User: A tryptophan, the only one in the target, sits in a loop at the binding site of this AAA family ATPase from Fervidicoccus fontis.

The target is: MSKMKKIFIITGTPGTGKTTILKNLEKELKENALMIDAGELAIKEDLIFAYDCLRKSLVIDIEALKEEINKIIELASEDLIVISSHYPCIADKNKVERVIVLRTSPEKLYDRLKNRGWEKRKIEENIDSEELSVILLEAKSCYGNKVIEINTDDDIATTMKKIFEALL

The starting minibinder is: SRFRNLTPDDLTEEEMKEIALRRLERLIAEAAGDPERVAELTRALEAVRRGEAIVAVRPGERRAASEFEAFARQQ

In silico complex, binder last:
Amino acid sequence: MSKMKKIFIITGTPGTGKTTILKNLEKELKENALMIDAGELAIKEDLIFAYDCLRKSLVIDIEALKEEINKIIELASEDLIVISSHYPCIADKNKVERVIVLRTSPEKLYDRLKNRGWEKRKIEENIDSEELSVILLEAKSCYGNKVIEINTDDDIATTMKKIFEALL
Amino acid sequence: SRFRNLTPDDLTEEEMKEIALRRLERLIAEAAGDPERVAELTRALEAVRRGEAIVAVRPGERRAASEFEAFARQQ
Repeated sequence: MSKMKKIFIITGTPGTGKTTILKNLEKELKENALMIDAGELAIKEDLIFAYDCLRKSLVIDIEALKEEINKIIELASEDLIVISSHYPCIADKNKVERVIVLRTSPEKLYDRLKNRGWEKRKIEENIDSEELSVILLEAKSCYGNKVIEINTDDDIATTMKKIFEALL
Repeated sequence: SRFRNLTPDDLTEEEMKEIALRRLERLIAEAAGDPERVAELTRALEAVRRGEAIVAVRPGERRAASEFEAFARQQ
């Protein structure tokens, strides 16, 4: 058997475009790829441990999420798997082909999160996280040279061309 | 830490809070016949409604609760 599963992670700060990109990949690739939205999976599999009223966010068990993702990877029949996750370290590094860290300029990130109706304090916390490259550094710690960055400031058509090039 | 804050891209703040409340309501129903557990879960439900800082919606395992308290203190 010459076929091996190719697993890609798309990660980034909230507002960088993870979900939109995954939906576009699903539309283009259809049954040729398995799309995993890690946030959606955490809710579906009941991995929510707490509610954070100050940050107005769910609190998940990331180790349980990693276990669920690995089960799905092992059982999948698809040769291509794309995982969208806020947190990059959610699959075994030896199984991952490439990790795409999405980056968005602070100005555009602010506008996108404001349009979601997020509170100013929550927006500012995520802008700070993006400016400090928190997700990029975390991704590099887990996956080393498999990490690349893709800027998402441009329109979706331009962004998707970059994404497809990274999947090759 | 095994715990992470998550704001799913497609959910509003109100929808996330509702997920937490619905889970607590389910756990209260499942705990029928255990008044101490019902009281504990009801206090958690009221804490979410009051907007208290971080409220566990999967209480039960003492080891997990200890790890969660450490996470909450760091926040």

How do they meet?

Expert: The binder's first strand pairs with target L58 and I60, and its second with target Y51. The loop after its first strand reaches the tryptophan, W118. Every structure and binding outcome here is computed rather than measured.

User: Does L6E with A20L help or hurt binding?

Expert: It hurts, by prediction. Strand residue L6 packs against target I60; E6 keeps that contact and adds hydrogen bonds to target H86 and Y87. Helical L20 also touches more of the target. Burying a charge may cost more than these contacts repay.

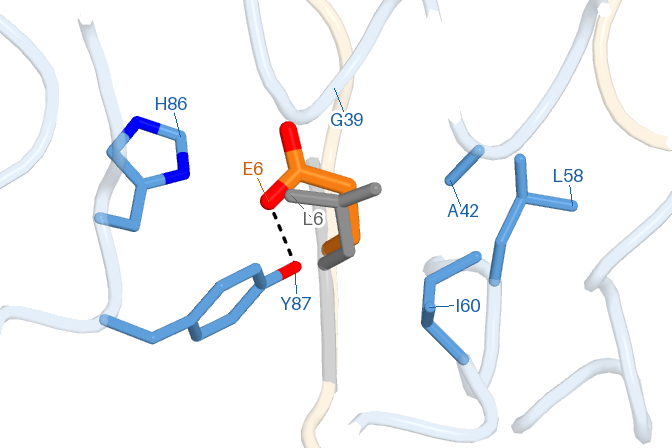
L6E near target I60, H86 and Y87, with the old side chain gray, the new one orange and target residues blue. Each close-up shows one of several predicted models, with close polar atoms joined by dashes; some don't hold up in repeat predictions, and the text doesn't count them.

User: Might I19V, A53G and R58N bind more poorly?

Expert: No, they should bind better, and this variant becomes the running best. Helical V19 shifts from target I43 to L58. In the loops, G53 stops touching target L54 but keeps its backbone bond to C53, while N58 gives up a hydrogen bond to target D46. The contacts don't explain the gain.

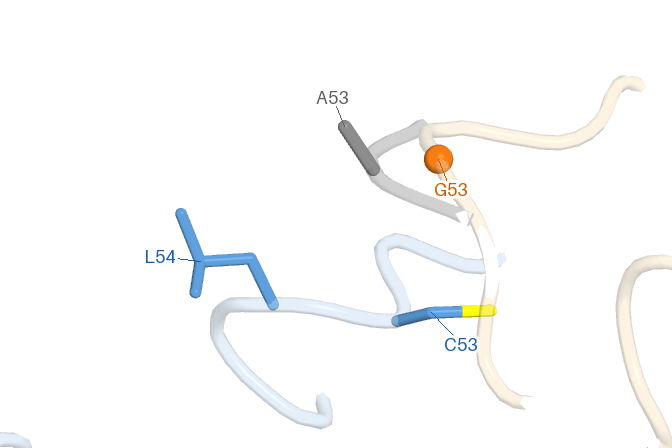
A53G beside target C53 and L54.

User: Do R4Y, N5E and E13L improve affinity over the running best?

Expert: No, predicted affinity is poorer. N5 hydrogen-bonds to target D52, whereas E5 puts like charges together. Helical L13 forfeits a salt bridge to target K56. Either could outweigh Y4's added contact with target H86.

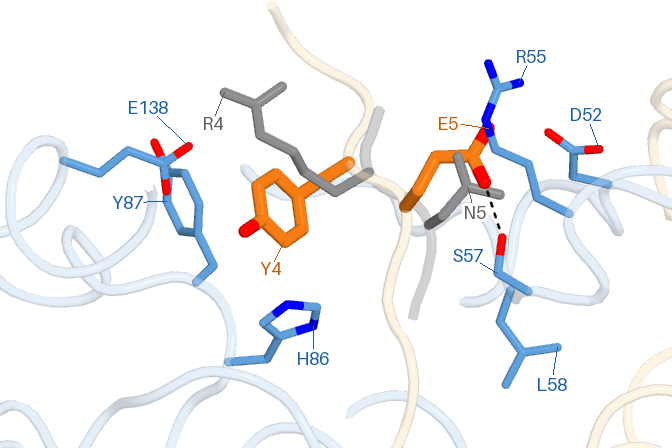
R4Y and N5E near target D52, S57, H86 and Y87.

User: Your verdict on N5L, V19Y and A47I?

Expert: A predicted hindrance. Leucine cannot make N5's side-chain hydrogen bonds to target D52 and S57, a plausible cause. Y19 gains a hydrogen bond to target D46, and position 47 remains peripheral.

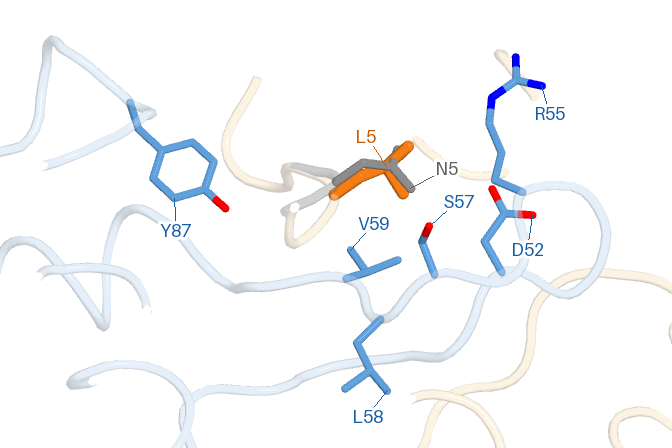
N5L near target D52, R55 and S57.

User: Is the F3M, D10T, L11F variant worse than the running best?

Expert: No, they're predicted to be comparable, so the edits are dropped. M3 still covers target F49 and V59. In the loop, T10 removes a like-charge pairing with target E40, and F11 packs on target I43. Binder T7 loses its hold on target W118 and K122, perhaps cancelling any gain.

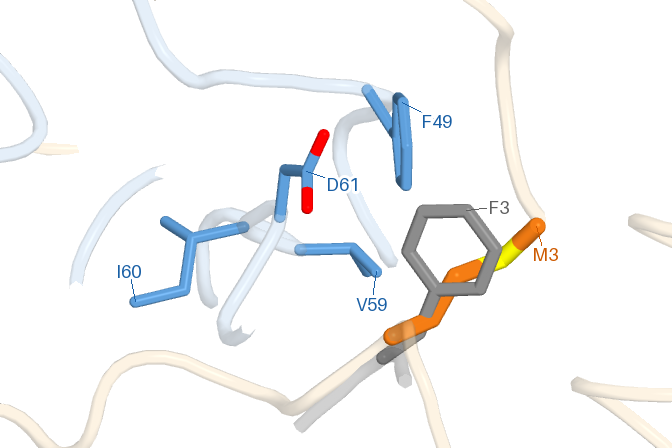
F3M against target F49 and V59.

User: Does L6M with V55A help or hurt?

Expert: It hurts badly in the prediction. Both strand positions keep their listed contacts, though binder D9 lets go of target T19. Alanine favors strands less than valine does, so the second strand may be less stable, but neither edit is isolated.

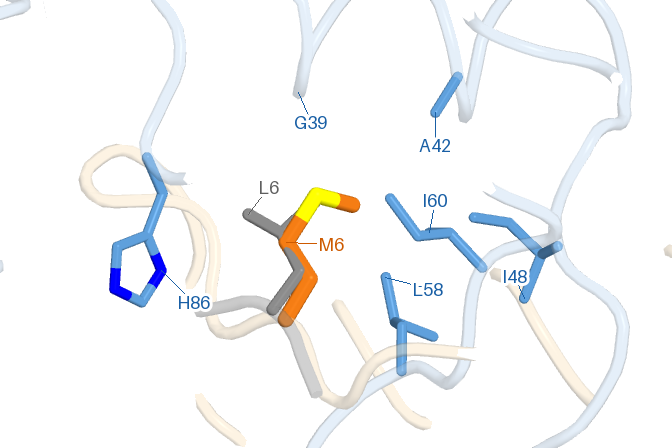
L6M near target L58 and I60.

User: Should I expect poorer binding from R4W, K17A and F71L?

Expert: Yes, poorer binding is expected. W4 adds contacts with target H86 and I135, and A17 still touches target Y51. But L71, in the third helix, loses the phenylalanine's contact with target V59, possibly uncovering a hydrophobic patch.

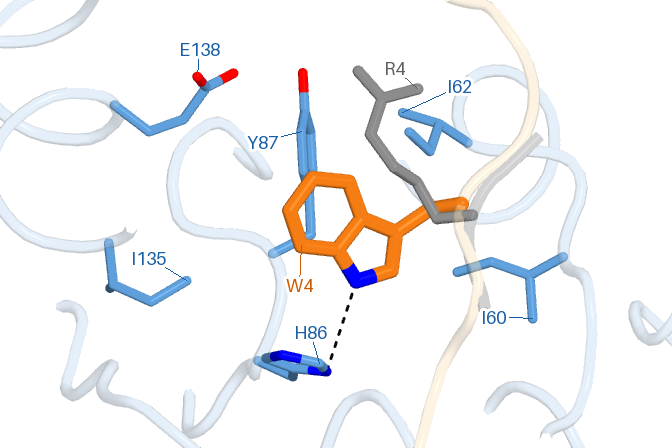
R4W among target I62, H86, Y87 and I135.

User: Do L6F and A65G give better affinity?

Expert: No, predicted affinity is about equal, and neither is kept. F6 retains the backbone pairing and packs against target G39, L58 and I60, suggesting room for a ring. A65 only grazes target F49, so G65 has little contact to lose.

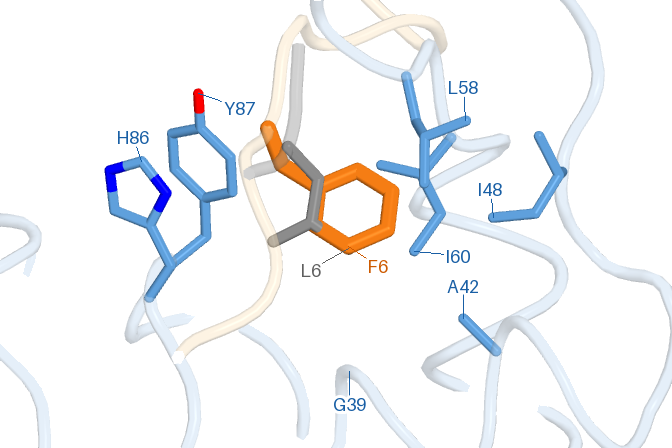
L6F near target G39, L58 and I60.

User: Are R2K and I54L a help or a hindrance?

Expert: Neither, really, as modelled, so the running best stays. K2 preserves the loop's salt bridge to target D61, and L54 rests on target D52 as the isoleucine does. Both edits conserve the chemistry.

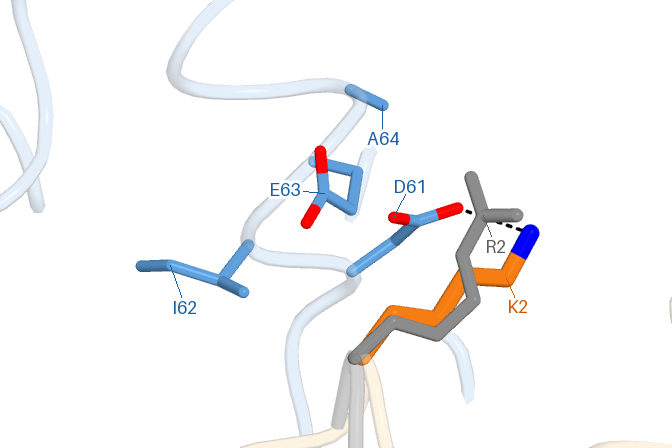
R2K near target D61, I62 and E63.

User: Is T7D with A56P worse at binding?

Expert: No, it's predicted to be better and becomes the running best. D7 stays against target W118 and turns threonine's hydrogen bond to target K122 into a salt bridge. P56 hardly meets the target but may stiffen the end of the second strand. Either could contribute.

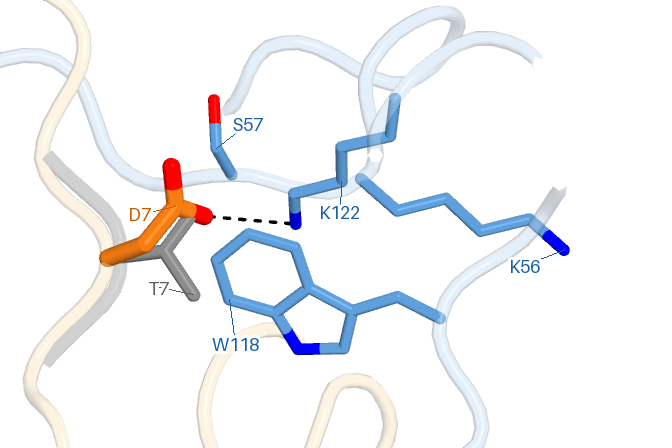
T7D beside target W118 and K122.

User: Does R23Y with V55M help or hurt?

Expert: It is predicted to hurt. Helical Y23 trades a salt bridge with target D46 for hydrogen bonds to the backbone of target A42 and I43. M55 still pairs with target Y51. The lost charge or the lost valine could be responsible.

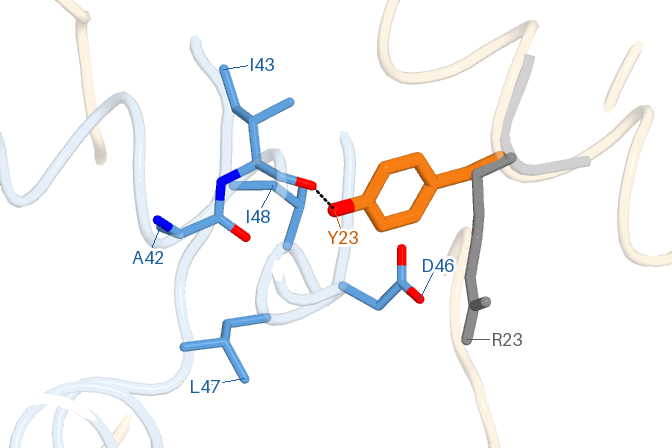
R23Y near target A42, I43 and D46.

User: Might D7S, G53A and P56G weaken binding?

Expert: Yes, much poorer binding is expected. S7 reduces the salt bridge with target K122 to a hydrogen bond. A53 keeps its backbone bond to target C53, while glycine at binder position 56 may loosen the strand.

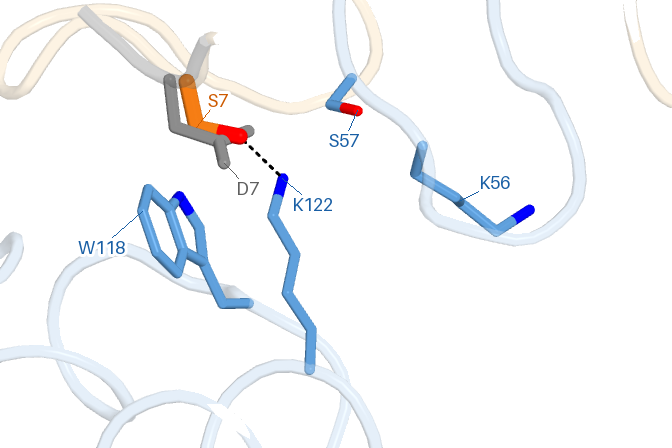
D7S beside target W118 and K122.

User: Does D7S with V55L give better affinity than the running best?

Expert: No, predicted affinity is far poorer. The salt bridge to target K122 goes again, and L55 loses valine's backbone bond to target Y51. Both variants carrying S7 fall sharply, which implicates it without isolating it.

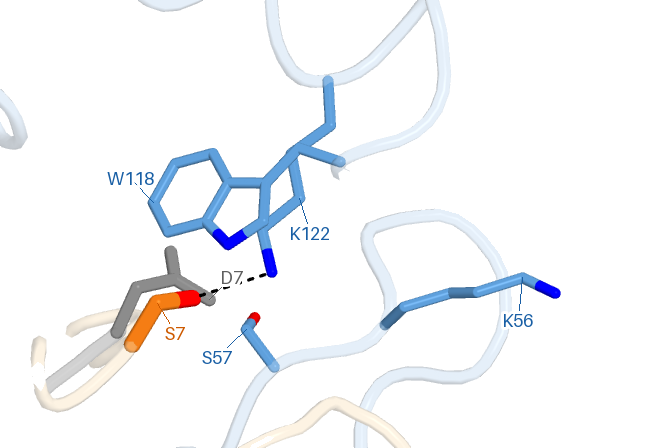
D7S near target S57, W118 and K122.

User: What is the verdict on R26Q and E52D?

Expert: Neither help nor hindrance is predicted, and they aren't carried forward. Helical Q26 gives up a salt bridge to target D46, which binder R23 also engages, perhaps making it dispensable. Binder loop position 52 only brushes target C53 either way.

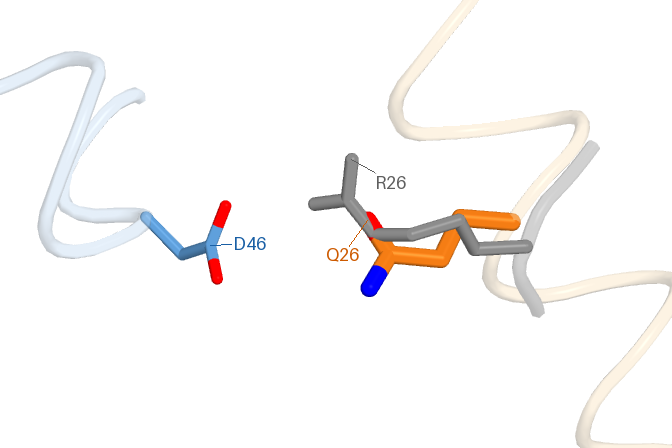
R26Q near target D46.

User: Is the F3Y, R4Q, N58H variant worse than the running best?

Expert: Yes, it's predicted to be worse. Y3 loses contact with target V59, perhaps because its hydroxyl suits that nonpolar surface poorly, and binder D9 releases target T19. Q4 keeps its backbone bond to target I60 and H58 gains one to target F49, without rescuing the variant.

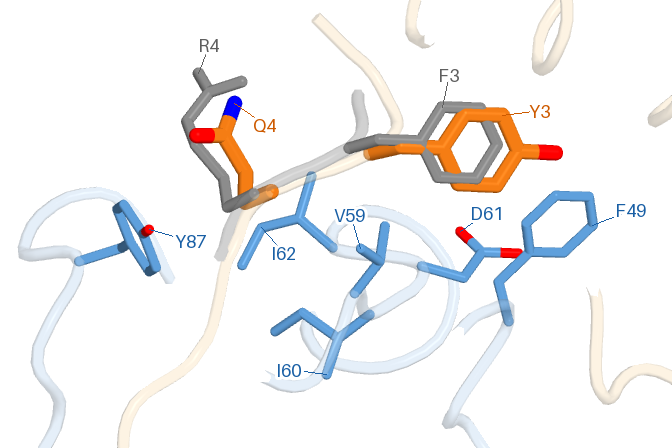
F3Y and R4Q near target F49, V59, I60 and Y87.

User: Which design is best overall?

Expert: The one carrying T7D, I19V, A53G, A56P and R58N. It is predicted to bind far better than the start, with a confidently modelled interface.

Its sequence is: SRFRNLDPDDLTEEEMKEVALRRLERLIAEAAGDPERVAELTRALEAVRRGEGIVPVNPGERRAASEFEAFARQQ

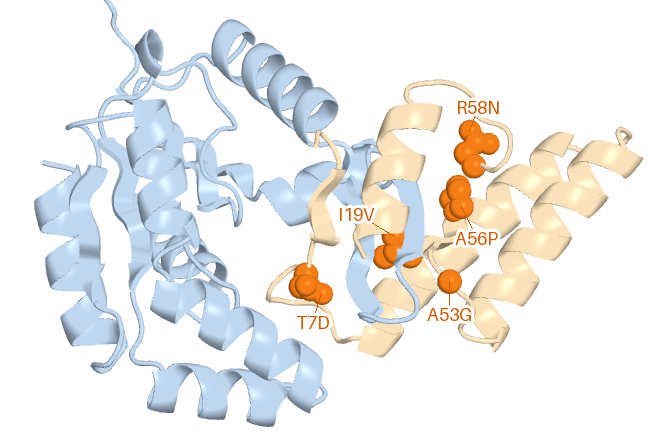
The whole final complex, with the target pale blue, the binder pale orange and side chains that differ from the start as orange spheres.

User: So what does this target want from a binder?

Expert: The predictions favor backbone pairing on both sides of the target's hairpin: binder positions 4 and 6 with target I60 and L58, and binder V55 with target Y51. They favor nonpolar side chains at binder positions 3, 6 and 71, covering target F49, V59 and I60, with some latitude in shape at 3 and 6.

Around that core, they favor matched polar groups: aspartate at 7 for target K122, asparagine at 5 for target D52 and S57, a positive residue at 2 for target D61, and arginine at 23 for target D46. Small residues at 19 and 53 and proline at 56 accompany the predicted gains.

Since edits always come in groups, the cautions are inferences. Avoid an acid at 5 or 6 and serine at 7, and be wary of replacing R4, N5 or V55, as every variant that does so is predicted to bind worse, even when it adds contacts.